# Side-chain replacements in a minibinder against the toxin RelE

The target was the addiction module toxin RelE from Nitrososphaerota.

Target sequence: MAKRKFRVFASPDVIDVLKTLSNRDPIKLRVDQVIDEMKQDKNLGDYVKKKPWPDKYVKTHEVTNLYRREIGGNHRLIYTIRGRKEDKVYQLLDLLKHKEYDRLFGYTTT

Starting binder sequence: NYMNFKLDGDILTVENEDGRTITIYFNDENGEVSLDEAIEKLEELIEIYKKDPKLVKAIIEALEYYKELAQ

Predicted complex (target, then binder):
């Protein structure tokens, strides 16, 4: 068998949110399902087309791509994909409530 | 004497001095991760998180521990 490669890193900003949830919280369970998809190299989130991306992703994390996945009706999982084609890593960057996501990405209305 | 990292089957957690945690989800069919694999991925995390000195320090502590075990 070929050696296994890990495919998912969860950054502290994601882990901090998950620690506030009970083990039975639907959001926590849904994130676990998405991680299992990523372990199978299934990228089912949406590419974030609207620029500019928030400075924390571009400057601090130095991302070259940015994806979002809806988690339930009120959360967004933000992630990037790193590495080469044969050794991809999904890096989970944030788990934001809908309002936090809209504010951070500048989707506000007048 | 207190270790801020833990390998539980194929999940590795590393916690910095402020209690912030990074989690690595290995993709192992048997739920086990070799020391060499853990070391390799901890070294990769240092580059990814190089702008976070507290997290890098915690990753290095875990790396040193697993390298000693692998001798």
């Amino acid at each position: 068998m070929a050696k296994r490669k890990f495919r998912v890193f969860a950054s502290p900003d994601v882990i901090d949110v998950l620690k506030t949830l009970s083990n039975r919280d639907p959001i926590k369970l849904r994130v676990d399902q998405v991680i299992d998809e990523m372990k199978q190299d299934k990228n089912l989130g949406d590419y974030v087309k609207k620029k500019p991306w928030p400075d924390k992703y571009v400057k601090t994390h130095e991302v070259t791509n940015l994806y979002r996945r809806e988690i339930g009706g009120n959360h967004r999982l933000i992630y990037t994909i790193r590495g080469r084609k044969e050794d991809k890593v999904y890096q989970l960057l944030d788990l934001l409530k809908h309002k936090e996501y809209d504010r951070l990405f500048g989707y506000t209305t007048t | 004497n207190y270790m801020n990292f833990k390998l539980d089957g194929d999940i590795l957690t590393v916690e910095n001095e402020d209690g912030r945690t990074i989690t690595i989800y290995f993709n192992d069919e048997n739920g086990e991760v070799s020391l060499d694999e853990a070391i390799e991925k901890l070294e990769e995390l240092i580059e990814i998180y190089k702008k976070d000195p507290k997290l890098v320090k915690a990753i290095i502590e875990a790396l040193e521990y697993y390298k000693e075990l692998a001798q």

All structures and outcomes described here were predicted by computation, and none was measured in an experiment.

## Step 1: I48F and L55V

The starting design served as the first template. Its Ile48, in helix 1, lay against target Phe9 and Arg82, and its Leu55, in helix 2, against target Pro12. For predicted binding, I48F with L55V was detrimental, and neither replacement was kept.

The variant could not be placed reliably on the target. Crowding by the larger ring and the shorter reach of valine were both plausible causes, which this step could not separate.

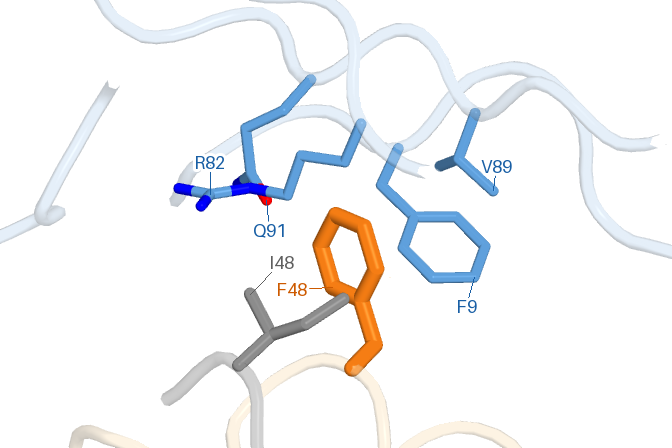
I48F, with the old side chain in gray, the new one in orange, and target Phe9, Arg82, Val89 and Gln91 in blue. Each close-up shows one of several predicted models, with close polar atoms joined by dashes; a bond that most other predictions lack is treated as absent in the text.

## Step 2: T21Q and Y25Q

In binder strand 3, Thr21 touched target Ile15 and hydrogen-bonded to Lys19. Binder Tyr25 paired its backbone with target Val8 and rested on Val8, Ile35 and Lys39. T21Q and Y25Q, when placed in the template, shifted modelled binding unfavorably and were dropped.

No dependable complex emerged. Flexible, polar glutamines may have covered this largely nonpolar patch poorly, though either replacement could have been responsible.

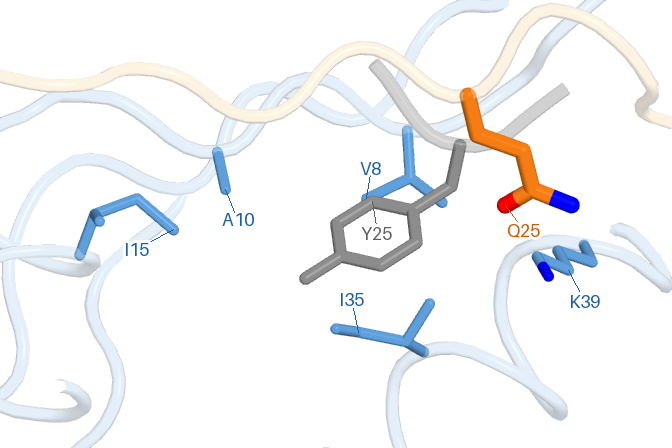
Y25Q laid onto the template's pose, beside target Val8, Ile35 and Lys39.

## Step 3: L45G and I48L

Leu45 and Ile48, in binder helix 1, both contacted target Phe9, and Ile48 also reached target Arg82. Introducing L45G and I48L gave much tighter predicted binding, and this variant became the template.

Leu48 held the same partners, while Gly45 only grazed Phe9. Elsewhere, binder Asp10 and Glu40 formed salt bridges with target Lys39 and Lys5, respectively. Binder Ile22 met target Pro12, and binder Tyr25 left target Lys39. Less bulk at 45 and different branching at 48 may have let the whole binder settle better, but neither replacement was tested alone.

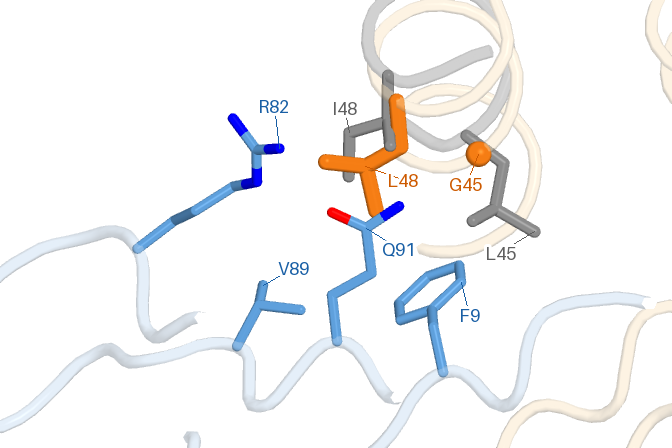
L45G and I48L with target Phe9, Arg82, Val89 and Gln91.

## Step 4: Y49D

Binder Tyr49, in helix 1, leaned on target Ser11 and hydrogen-bonded to both Ser11 and Gln91. With Y49D, computed affinity was sharply lowered relative to the template, so tyrosine stayed.

The variant's binding mode was uncertain. Aspartate was probably too short to reproduce those hydrogen bonds, and it put a charge where a ring had covered the surface.

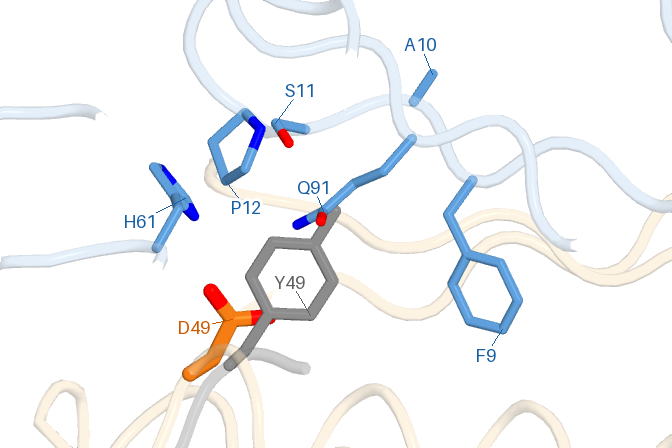
Y49D superposed on the template's pose, near target Ser11, His61 and Gln91.

## Step 5: Y25F

Tyr25 in binder strand 3 now contacted target Val8 and Ile35, with its backbone still bonded to Val8. Y25F, which removed only the hydroxyl, was a loss for predicted binding and was not adopted.

Phe25 preserved those interactions and added target Lys39, while binder Glu44 lost touch with target Val89. No hydrogen bond to the target had been seen for the hydroxyl, so the contacts did not clearly explain the result.

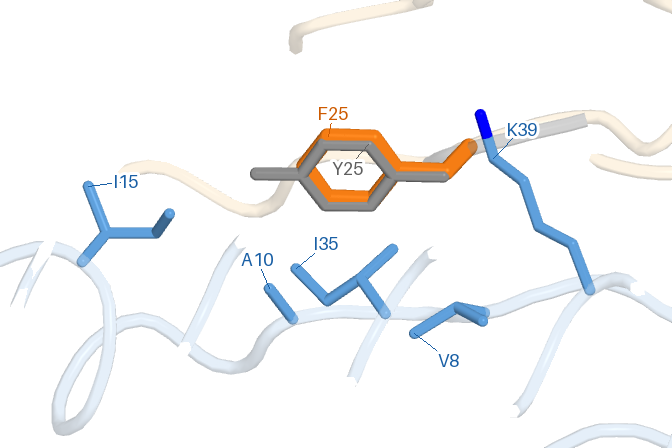
Y25F among target Val8, Ala10, Ile15, Ile35 and Lys39.

## Step 6: I22V and E44Y

Binder Ile22, in strand 3, sat against target Pro12. Binder Glu44, in helix 1, formed a salt bridge with target Arg7 and touched Phe9 and Val89. For modelled binding, I22V with E44Y was about neutral, and the template was unchanged.

Val22 merely brushed target Phe9, Ala10 and Pro12, and Tyr44 kept the packing without the salt bridge. Binder Asp10 and Glu40 also lost their bridges, whereas binder Tyr25 and Phe26 gained contact with target Lys39 and Arg7, respectively. Added packing may have offset poorer charge pairing.

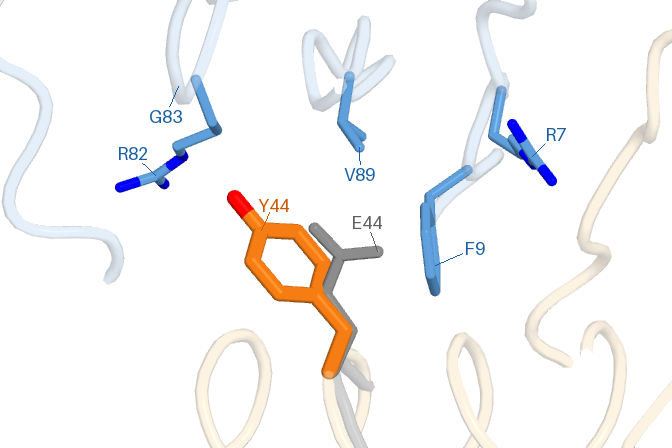
E44Y with target Arg7, Phe9, Arg82 and Val89.

## Step 7: R20E

Arg20, in binder strand 3, lay across target Pro12 and formed salt bridges with Asp13 and Asp16. Placed in the template, R20E caused a large unfavorable shift in predicted binding and was discarded.

No well-defined arrangement of the complex was found. The likely reason was the charge reversal, which would turn attraction to these aspartates into repulsion.

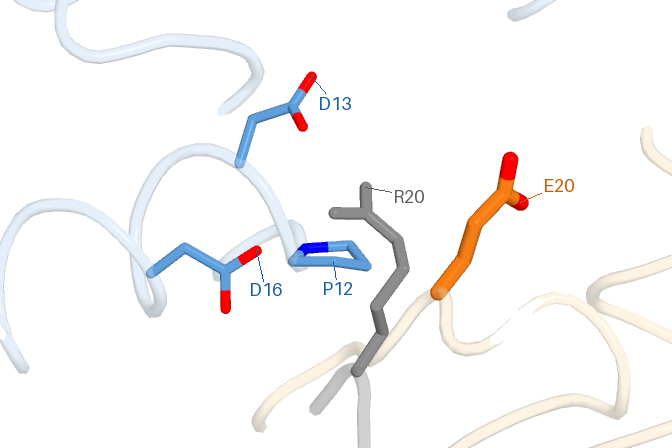
R20E beside target Pro12, Asp13 and Asp16.

## Step 8: L55W

Binder Leu55 reached from helix 2 to target Pro12. When L55W was introduced, the prediction was much looser binding, and leucine was retained.

Trp55 still touched Pro12, but binder Glu44 came away from target Phe9 and Val89. Binder Glu40 lost its bridge to target Lys5 and approached the like-charged target Asp87. The bulky indole may have displaced helix 1, outweighing new contacts made by binder Leu48 and Lys51.

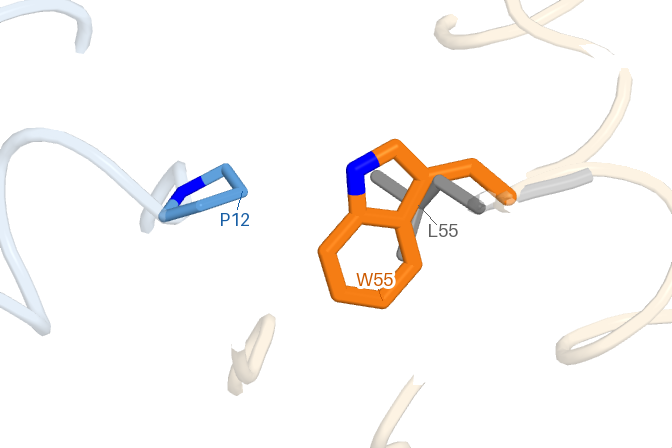
L55W next to target Pro12.

## Step 9: L48R

Leu48, in binder helix 1, rested on target Phe9 and Arg82. Relative to the template, the expected affinity of the L48R variant was greatly lowered, and it was set aside.

The variant had no trustworthy position on the target. A large, positive guanidinium group was presumably hard to accommodate in a leucine's place beside Arg82.

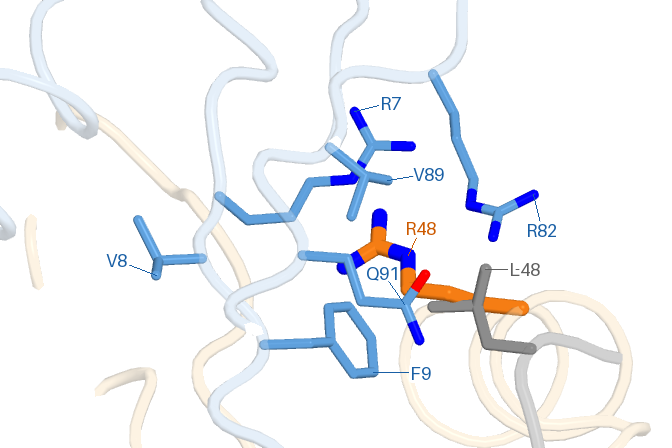
L48R laid onto the template's pose, with target Phe9, Arg82, Val89 and Gln91.

## Step 10: K41A

Binder Lys41, in helix 1, touched target Arg7, which brought their positive charges close together. K41A was a gain for predicted binding and was carried forward in the new template.

Ala41 still contacted Arg7. Binder Phe26 and Glu40 now lay against that arginine too, with Glu40 forming a salt bridge to it, although binder Glu44 lost target Val89. Removing the lysine probably relieved repulsion and opened Arg7 to better partners.

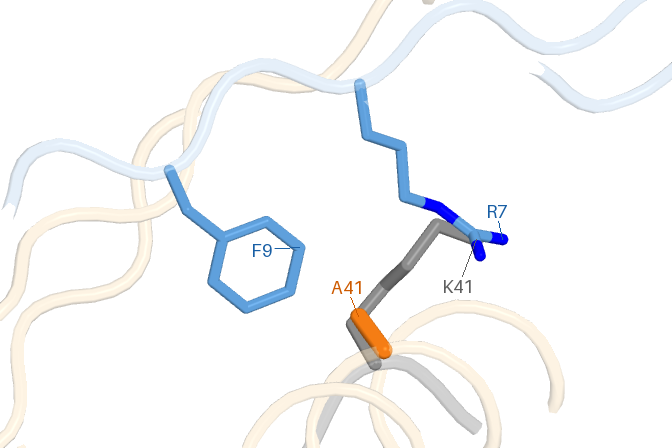
K41A with target Arg7 and Phe9.

## Step 11: L48F and Y49K

In helix 1 of the new template, Leu48 contacted target Phe9, Arg82 and Gln91, while Tyr49 both packed against and hydrogen-bonded to target Ser11 and Gln91. For computed binding, L48F with Y49K was severely detrimental, and neither was kept.

The complex was too uncertain for contacts to be read. The result echoed earlier losses involving phenylalanine at 48 or removal of tyrosine at 49, but could not be assigned to either replacement.

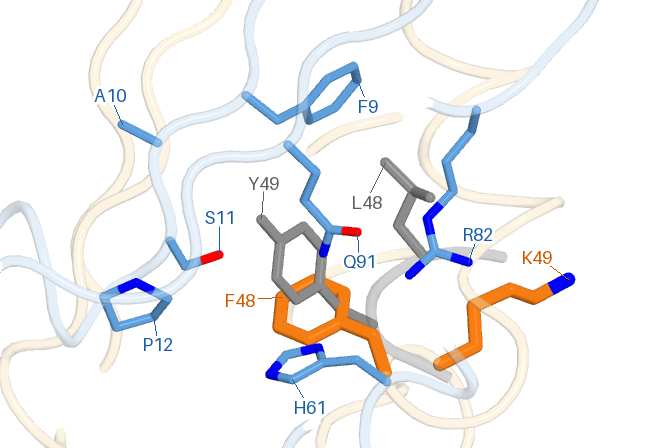
L48F and Y49K superposed on the template's pose, near target Phe9, Ser11, Arg82 and Gln91.

## Step 12: I22Y

The partner of Ile22, in binder strand 3, was still target Pro12. I22Y, when placed in the template, shifted predicted binding far in the unfavorable direction, so isoleucine remained.

Tyr22 reached target Phe9 as well as Pro12, but binder Glu40 and Ala41 no longer packed against target Arg7. The larger ring may have acted as a wedge, gaining a local contact at the expense of the fit along helix 1.

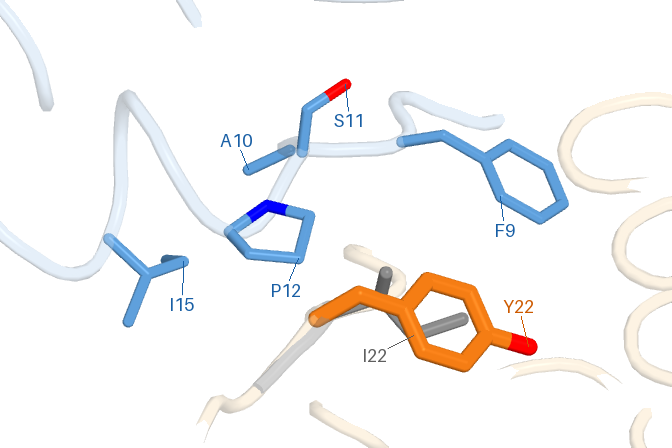
I22Y among target Phe9, Ala10, Ser11, Pro12 and Ile15.

## Step 13: E29Y

Glu29, in a binder loop, formed a salt bridge with target Lys3. Introducing E29Y left modelled binding roughly steady, and the template stood.

Tyr29 lay against Lys3 in place of the bridge. Binder Asn27 moved its hydrogen bond from the backbone of target Lys39 to that of Arg4, and also met target Lys5 and Phe6. The loop appeared able to exchange one set of interactions for another of similar value.

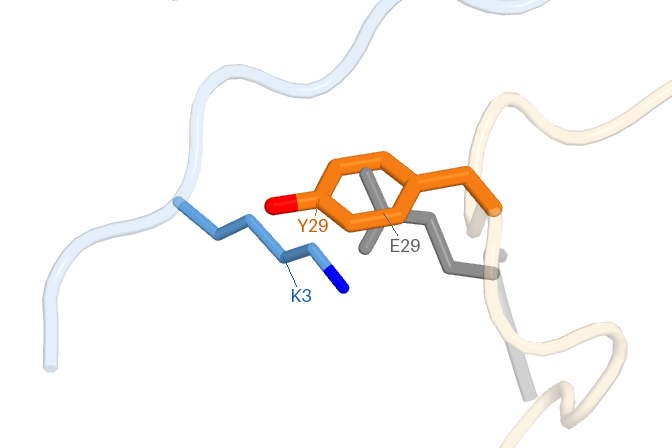
E29Y beside target Lys3.

## Step 14: L48K

Binder Leu48, in helix 1, remained in contact with target Phe9, Arg82 and Gln91. With L48K, predicted affinity was lowered relative to the template, and the replacement was not taken up.

Lys48 kept those partners and added target Val89, while binder Glu44 lost target Phe9. Lysine's hydrocarbon stem could apparently stand in for leucine, but its charge near Arg82 probably carried a cost, as suspected for the more damaging arginine.

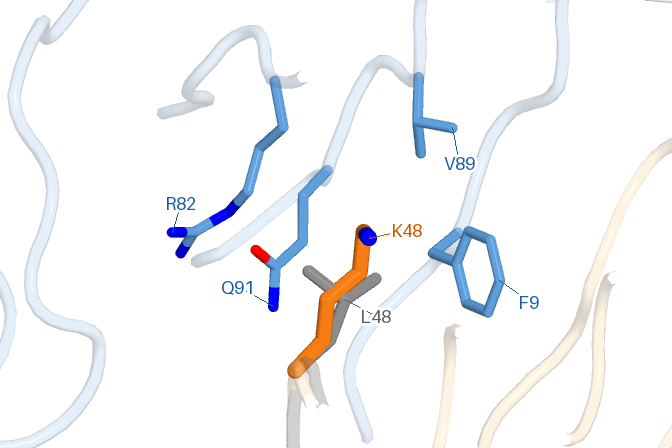
L48K with target Phe9, Arg82, Val89 and Gln91.

## Step 15: R20K

Arg20, in binder strand 3, still covered target Pro12 and paired with Asp13 and Asp16. R20K was essentially binding-neutral in the prediction, and the template kept arginine.

Lys20 held on to Pro12 and Asp16 but did not bridge to Asp13. Together with R20E, this suggested that positive charge mattered more here than arginine's particular geometry.

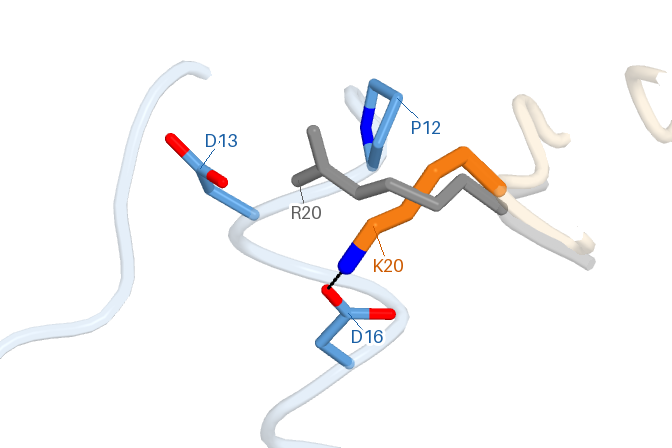
R20K near target Pro12, Asp13 and Asp16.

## Step 16: I24W

Binder Ile24, in strand 3, sat against target Phe9. For predicted binding, I24W was strongly detrimental, and it was left out.

Trp24 still touched Phe9, as binder Ile22 and Tyr49 now did. However, binder Glu44 lost that contact, and binder Glu40 lost both its packing and its salt bridge with target Arg7. As with I22Y, extra bulk on the strand seemed to disturb helix 1.

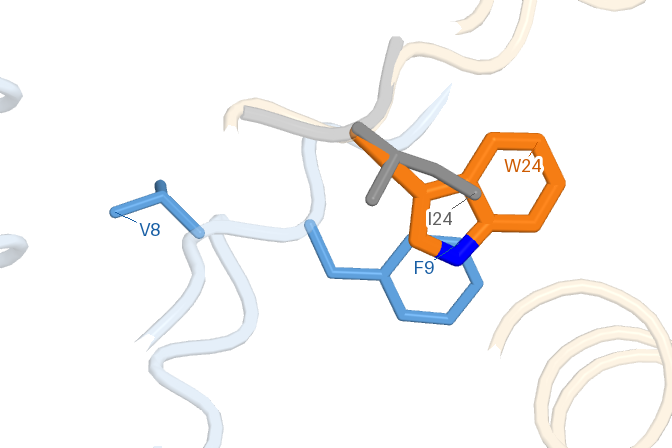
I24W beside target Val8 and Phe9.

## Step 17: E64D

Glu64, in binder helix 2, had no persistent contact with the target. Placed in the template, E64D left computed binding about where it was and was not carried forward.

Asp64 found no lasting partner either. Shortening a side chain outside the interface while keeping its charge presumably changed little for the target.

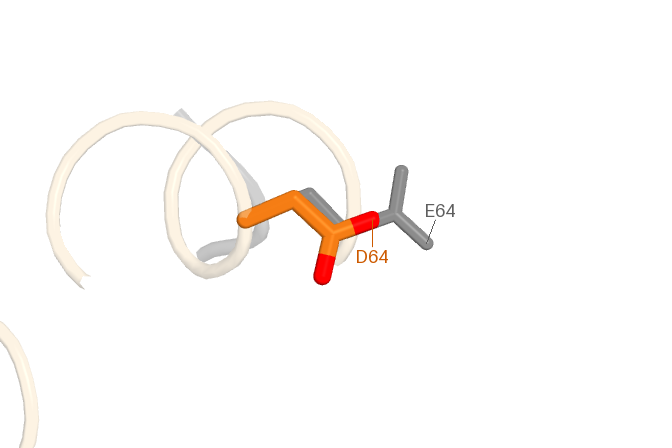
E64D, with no target residue near enough to be drawn.

## The final design and what the target wanted

The best design overall was the template from step 10, which carried L45G, I48L and K41A. Its predicted binding was far better than that of the start, and its interface was modelled with confidence.

Final binder sequence: NYMNFKLDGDILTVENEDGRTITIYFNDENGEVSLDEAIEALEEGIELYKKDPKLVKAIIEALEYYKELAQ

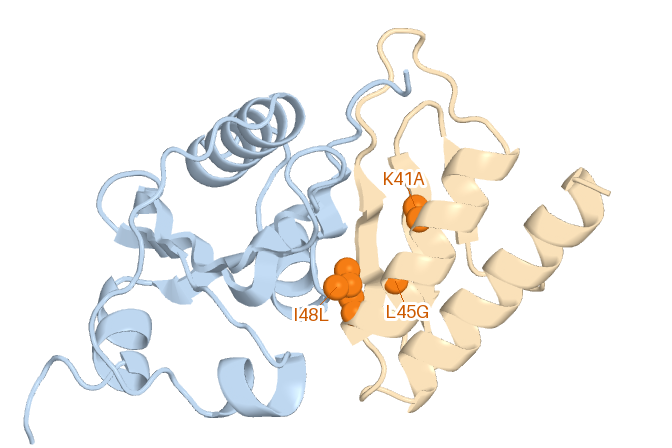
The whole final complex, with the target in pale blue, the binder in pale orange and the side chains that differed from the start as orange spheres.

The predictions favored a binder whose strand 3 paired with the target's strand, joining the backbones of binder Thr23 and Tyr25 to target Ala10 and Val8. Tyrosine was preferred to phenylalanine at binder position 25. Position 20 needed a positive side chain facing target Asp13 and Asp16, with arginine and lysine serving about equally.

Around target Phe9 and Pro12, the predictions favored medium-sized aliphatic residues, namely binder Ile22, Ile24, Leu48 and Leu55. Gly45 and Leu48 improved on the start as a pair. Binder Tyr49 supplied hydrogen bonds to target Ser11 and Gln91, and both variants lacking it fared far worse. Target Arg7 was best met by a small, uncharged binder residue at 41, flanked by the acidic Glu40 and Glu44.

The replacements to avoid, by these predictions, were large aromatics at binder positions 22, 24 and 55, positive charges at 41 and 48, and negative charges at 20 and 49. Positions 29 and 64 tolerated the replacements tried. Added contacts alone were a poor guide, since several variants gained one locally while losing others along helix 1, and their modelled binding fell.